Designing a nanobody against a bacterial DUF190 protein

A methionine in a helix stands out at this site on a bacterial DUF190 domain-containing protein, with a histidine next to it and a mix of charged and nonpolar helical surface nearby. None of these binders has been made or assayed, so all structures and outcomes are computed.

Target sequence: MQVPKNALLLRIFIGESDRDDGHPLYESIVLKAREMHLAGATVLRGPMGFGKSSRLHTTKILRLSEDLPLVIEIVDSEDKINSFLPVLETIMTSGLVTLEKVQVLQYGAVSS

Starting nanobody, numbered sequentially rather than by an antibody scheme: EVQLVESGGGLVQAGGSLRLSCVASGITGDHGVLAWYRQPPGNERDWVATIFDDKPFYADSVKGRFTVSRDNAKNTLYLQMNSLEPEDTATYYCWDMKEDIWGQGTLVTVSS

Structure prediction before any mutation:
Amino acid sequence: MQVPKNALLLRIFIGESDRDDGHPLYESIVLKAREMHLAGATVLRGPMGFGKSSRLHTTKILRLSEDLPLVIEIVDSEDKINSFLPVLETIMTSGLVTLEKVQVLQYGAVSS
Amino acid sequence: EVQLVESGGGLVQAGGSLRLSCVASGITGDHGVLAWYRQPPGNERDWVATIFDDKPFYADSVKGRFTVSRDNAKNTLYLQMNSLEPEDTATYYCWDMKEDIWGQGTLVTVSS
Repeated sequence: MQVPKNALLLRIFIGESDRDDGHPLYESIVLKAREMHLAGATVLRGPMGFGKSSRLHTTKILRLSEDLPLVIEIVDSEDKINSFLPVLETIMTSGLVTLEKVQVLQYGAVSS
Repeated sequence: EVQLVESGGGLVQAGGSLRLSCVASGITGDHGVLAWYRQPPGNERDWVATIFDDKPFYADSVKGRFTVSRDNAKNTLYLQMNSLEPEDTATYYCWDMKEDIWGQGTLVTVSS
């Protein structure tokens, strides 16, 4: 199975401390993406950021507020991304979700 | 090799109902993620409904009118379509997300 040349990049902006039913939200998102057979998911951690609350999230303070921003990136076909978005909506309570059209130049081994 | 065969399409008057079936043959140990898509004449394919983790998900345009369900004993995905409108006219496809396999489609025509 291959990711097509014309694909979507899904970006999900959440906090590291965000939860889905008591579990880390970023873990829930990655696991559901895997269970729905998306091509992959990568969690990126930002050193600083702020969202809707305007509360600054950073490790520089070294306090209980070490809720760093995360960005989860998923690249796949439009069909797979569109099927995943409703599932994502059931577990997200806040955050930002964006879509971008991308061209995929290489994915895994070549097809036989 | 997995194969998907849709059936149950036909001509129906607006306000009517149809029930589509998608029979999966071949293998699939777990039943994966199955979805309905539709392609209106001359247009791109649109997502309709998905079953994931035994929960249904629907496009906004069909919520309240369509019901997706699955019979694992028969390896069959169903789409119950009620309150049909002329804009529902399309070829309806079943899709296995795990195998990335599409059925041949079944035509639904809704007359005014």

At the start, the target's M36 meets binder residues V33 (CDR1), F52 (CDR2) and M97 (CDR3). Binder F57 covers target P86, V87 and T90, while the framework and W95 surround target D79. Every replacement is in the binder, and each variant is built from and compared with the incumbent, the best design so far.

Q: What does F52H/F57Y/M97Q/K98A do?

A: Predicted binding is about unchanged, and the starting design stays. Q97 hydrogen-bonds to the target's M36 backbone and S83, but gives up methionine's backbone bond to K80. H52 bonds to target E35 while losing K32 and V87, and binder D53 ends up near the like-charged E35. Y57 and A98 keep their predecessors' partners. Gains and losses may cancel.

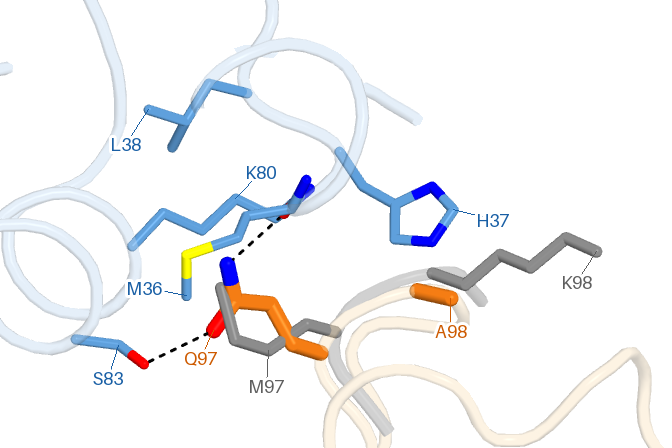
M97Q and K98A near target M36, H37, K80 and S83, with old side chains gray, new ones orange and target residues blue. Throughout, dashed lines are the polar contacts of just the one model drawn; the text goes by what most predictions agree on, which may be fewer bonds.

Q: How does T50V/F52M/K98H/D100E fare?

A: It ranks far worse, and the model cannot place it reliably. In the incumbent, F52 spans target K32, E35, M36 and V87. A flexible methionine may fill that space less well than a flat ring, though any of the replacements could be responsible.

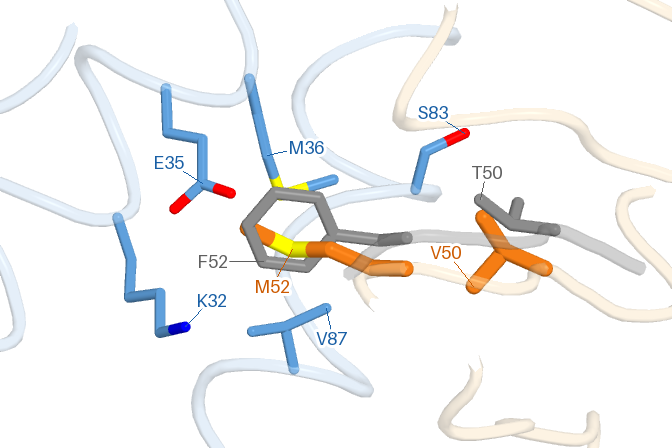
F52M and T50V beside target K32, E35, M36, S83 and V87.

Q: What about V33I/F52Y/D100G?

A: Computed binding drops sharply, with no dependable docking arrangement. Binder V33 and F52 both touch target M36, so enlarging them together might crowd it. Glycine could also loosen CDR3.

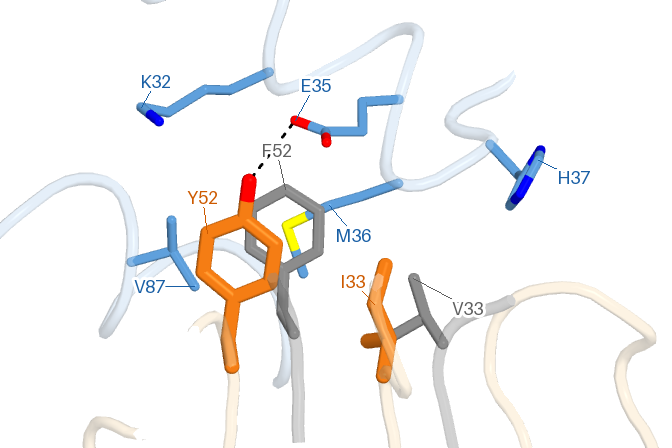
F52Y and V33I around target E35, M36 and H37.

Q: What follows from F52I/F57Y/M97L/D100I?

A: The variant is predicted to bind much worse, and its position is uncertain. Two binder side chains that rest against target M36, F52 and M97, become branched. They stay hydrophobic, which suggests that greasiness alone is insufficient.

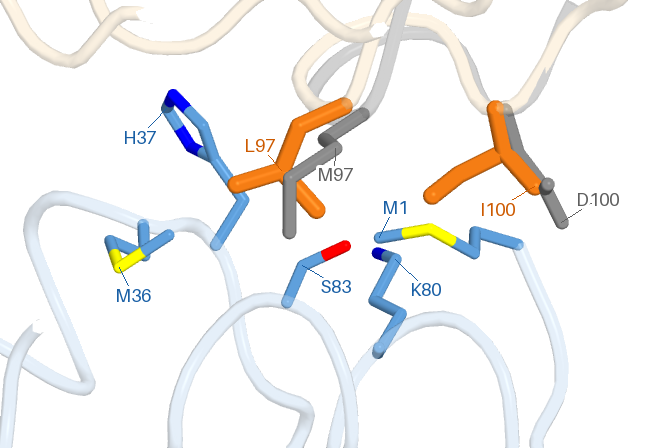
M97L and D100I, overlaid on the earlier design's pose, near target M1, M36 and K80.

Q: How does F52N/F57Y/D100E compare?

A: It ranks worse. The small, polar N52 only grazes target K32, E35 and M36 and no longer reaches V87. Binder M97 gains contact with target L38 but loses its backbone bond to K80. E100 forms a new salt bridge with that lysine, apparently too little to offset the losses.

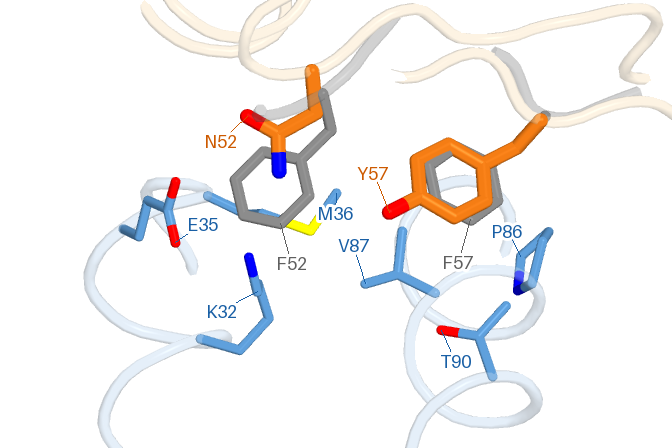
F57Y and F52N facing target E35, M36, P86, V87 and T90.

Q: What happens with M97E/K98N/D100I?

A: Predicted binding is far weaker, and no trustworthy complex emerges. Binder M97 lay among target M36, K80 and S83. Glutamate might pair with the lysine, but partly burying a charge there could be costly.

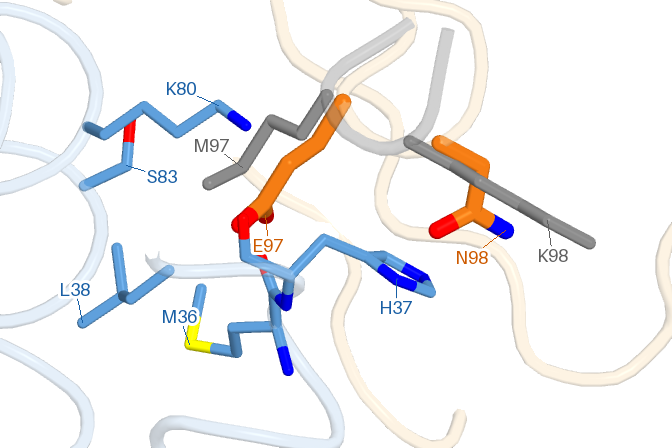
M97E and K98N on the earlier design's pose, near target M36, H37 and K80.

Q: Where does V33P/F57Y/M97Q/E99Y land?

A: It ranks better and becomes the incumbent, carrying all four replacements forward. Q97 again bonds to the target's M36 backbone and S83 while lying against K80. Binder T50 takes over from binder Y37 in bonding to S83. P33 keeps valine's contact with target M36 and may stiffen CDR1. Y57 covers the same patch as before, and Y99 merely brushes target M1.

F57Y and M97Q also appeared in the first variant, which made no headway. Keeping F52 may matter here, but other differences prevent a firm assignment.

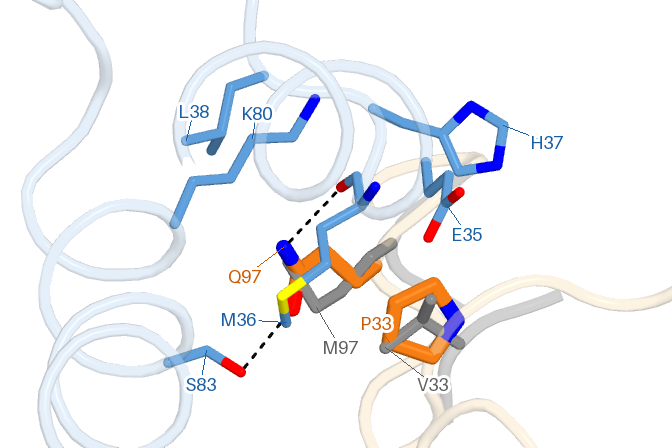
M97Q and V33P around target M36, H37, K80 and S83.

Q: What is the effect of G32N/T50L/K98A?

A: Computed binding goes up, and this becomes the incumbent. L50 trades threonine's hydrogen bond to target S83 for nonpolar contact with M36, a natural partner for leucine. A98 still touches target H37, which binder P33 now reaches too. N32 makes no lasting contact. Fuller enclosure of the methionine is a plausible reason, though L50 is not tested alone.

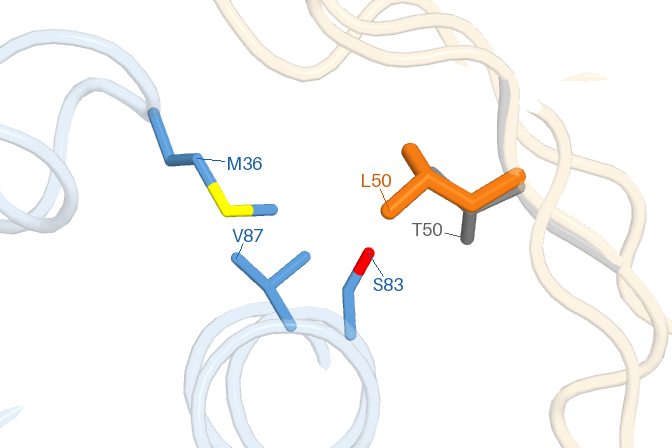
T50L beside target M36, S83 and V87.

Q: How does L50R/Y57F/A98V do?

A: It is computed to be strongly unfavorable, with no settled binding mode. Arginine puts a charge where leucine met target M36. That seems a likelier culprit than F57, which the starting design accommodated, although V98 may contribute.

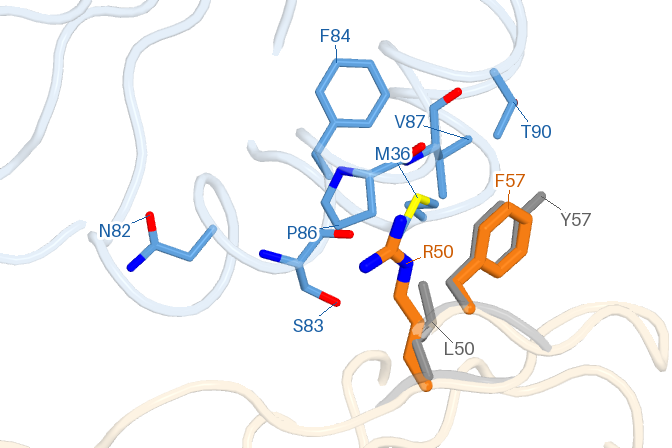
Y57F and L50R, laid onto the earlier design's pose, near target M36, P86, V87 and T90.

Q: What comes of W95N/Q97V/A98L/D100V?

A: This variant ranks far worse and cannot be docked with confidence. It removes the tryptophan lying against target D79 and K80, along with the glutamine amide that bonded to M36 and S83. Losing both supports could undo CDR3's fit.

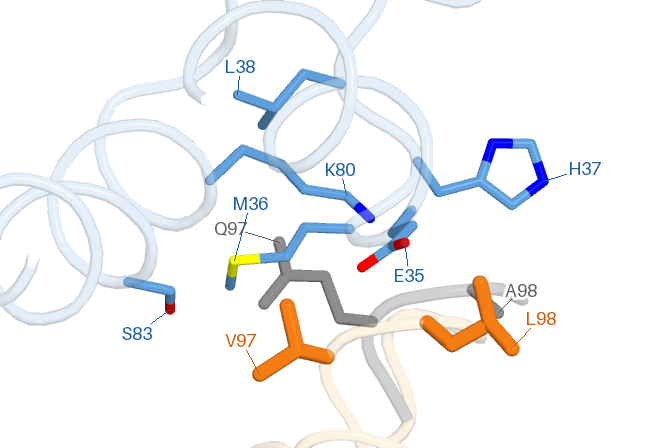
Q97V and A98L near target M36, H37, K80 and S83.

Q: And P33L/L50R/Y57R/D100M?

A: Predicted binding weakens greatly, and the geometry is unresolved. Arginines replace the binder residues that covered target M36 and the P86, V87 and T90 patch. These largely nonpolar surfaces probably offer little to compensate a buried charge.

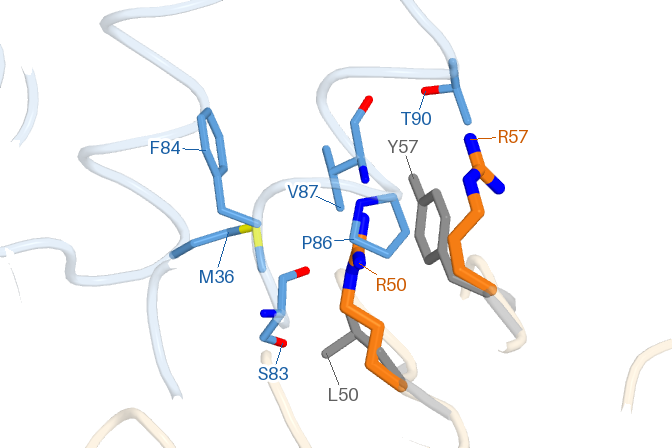
Y57R and L50R superimposed on the earlier design's pose, by target M36, P86 and V87.

Q: What does A35G/Y57W/Y99V/D100N bring?

A: Computed binding falls steeply, leaving no reliable placement. Tryptophan may be too bulky where Y57 met target P86, V87 and T90. The other three binder positions had only marginal contacts, with target S83 or M1, but could affect the nanobody's own shape.

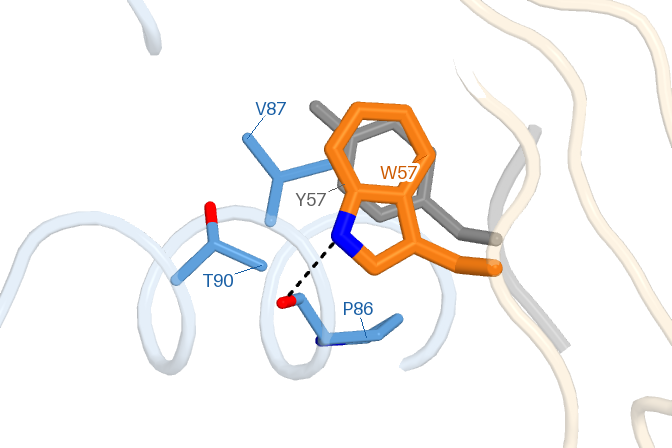
Y57W against target P86, V87 and T90.

Q: How does D30A/D54G/A98D perform?

A: It is predicted to bind far worse. D98 gains a hydrogen bond to target H37, but binder P33 loses H37, L50 loses M36 and F52 loses V87. Binder Y37 regains its bond to target S83, while D53 comes near the like-charged E35. Positions 30 and 54 have no stable target contact before or after. The interface seems to shift, trading nonpolar fit for polar bonds.

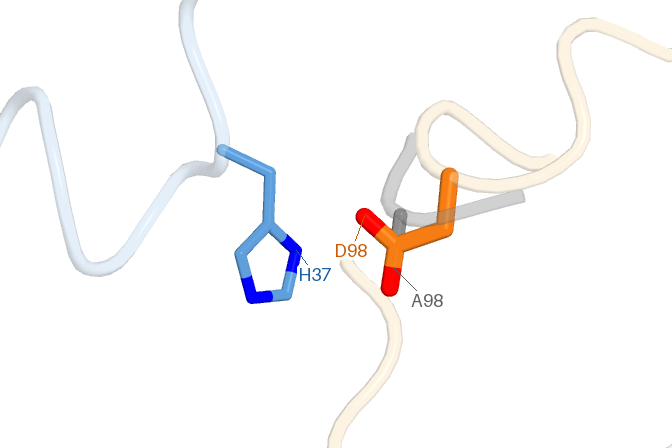
A98D next to target H37.

Q: What is the result of F52I/D53W/Y57F/Q97L?

A: It ranks much worse. I52 keeps target E35 and M36 but lets go of K32 and V87, and F57 loses P86. L97 bonds to target K80 through its backbone but cannot make glutamine's bonds to M36 and S83. A new hydrogen bond from W53 to target E35 does not appear to compensate.

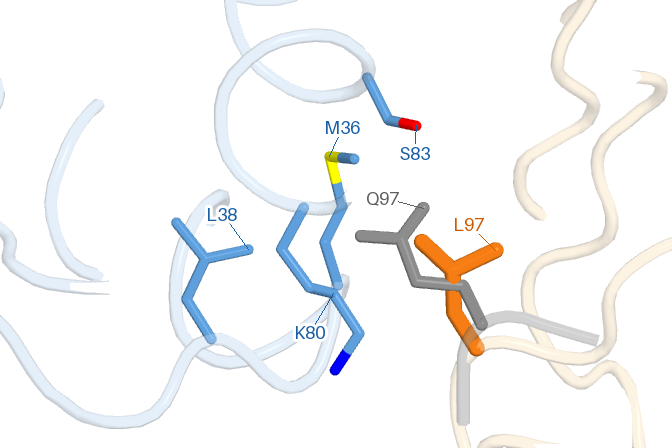
Q97L among target M36, L38, K80 and S83.

Q: How about F52W/Y57L/Q97T?

A: The combination is computed to be highly unfavorable, and its orientation is unclear. One CDR2 ring grows and the other disappears, possibly spoiling their joint fit around target V87. Threonine may also be too short to bridge target M36 and S83.

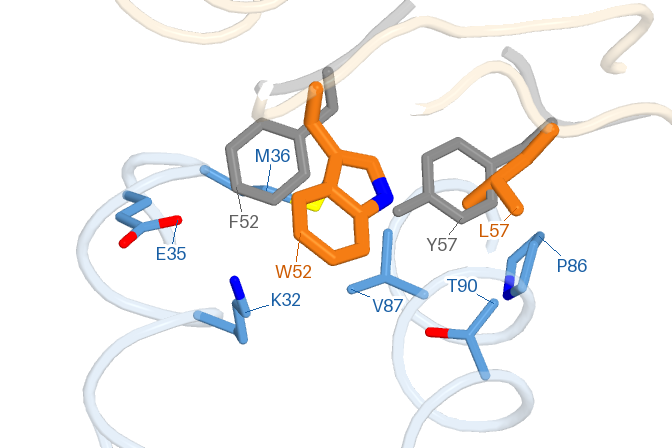
F52W and Y57L along target E35, M36, P86, V87 and T90.

Q: What does P33T/F52I/Y57H/Q97N give?

A: Predicted binding is much weaker, without a credible model of the complex. Asparagine keeps the amide but shortens its reach. Binder positions 33 and 52, which flank target M36, change too, so the cause cannot be isolated.

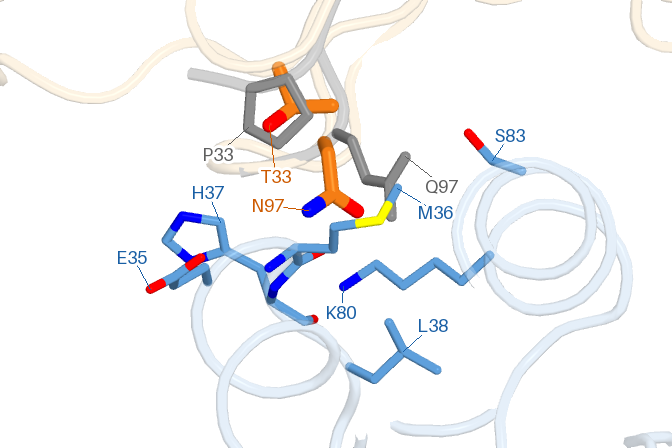
Q97N and P33T, placed on the earlier design's pose, near target M36, H37 and S83.

Q: How does P33R/Y57I/A98T/D100E turn out?

A: It ranks far worse, and its placement is doubtful. A long, charged arginine replaces the compact proline beside target M36 and H37, while isoleucine removes the ring over P86, V87 and T90. Either could disturb the fit.

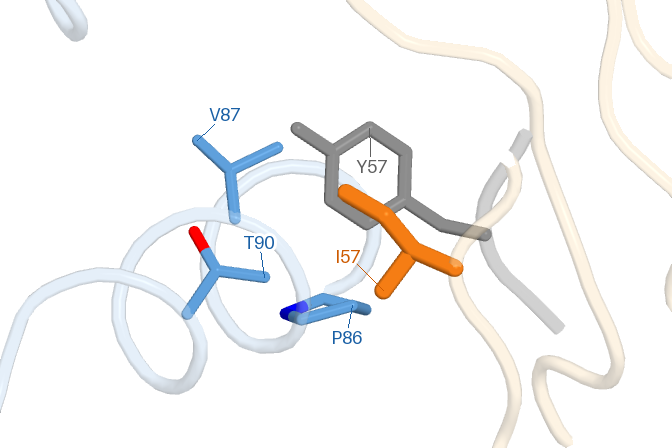
Y57I facing target P86, V87 and T90.

The best design overall carries G32N/V33P/T50L/F57Y/M97Q/K98A/E99Y. It ranks far better than the start, and its predicted interface is moderately confident.

Final sequence: EVQLVESGGGLVQAGGSLRLSCVASGITGDHNPLAWYRQPPGNERDWVALIFDDKPYYADSVKGRFTVSRDNAKNTLYLQMNSLEPEDTATYYCWDQAYDIWGQGTLVTVSS

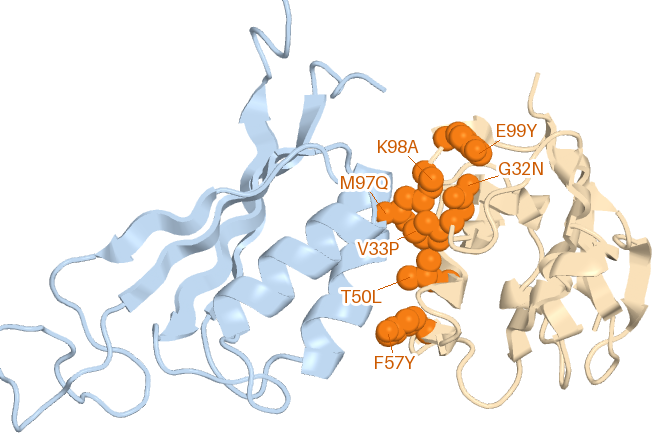
The whole final complex, with the target pale blue, the binder pale orange and side chains that differ from the start as orange spheres.

Q: What does this target want from a binder?

A: The predictions favor a nonpolar collar around target M36, made of a compact residue at binder position 33, leucine at 50 and phenylalanine at 52. No variant that replaces F52 improves on its incumbent. Position 57 suits tyrosine or phenylalanine over target P86, V87 and T90. Glutamine at 97 can bond to both the target's M36 backbone and S83, and alanine suffices at 98 beside H37.

The favored designs also keep binder Y37, R45, W95 and W102 around target D79, with R45 supplying a salt bridge, and W47 against P86. Of these, only W95 is ever varied.

The predictions argue against charges at binder positions 33, 50, 57 and 97, and against adding a polar bond at the cost of nonpolar contact. Since every variant combines several replacements, these preferences remain inferences.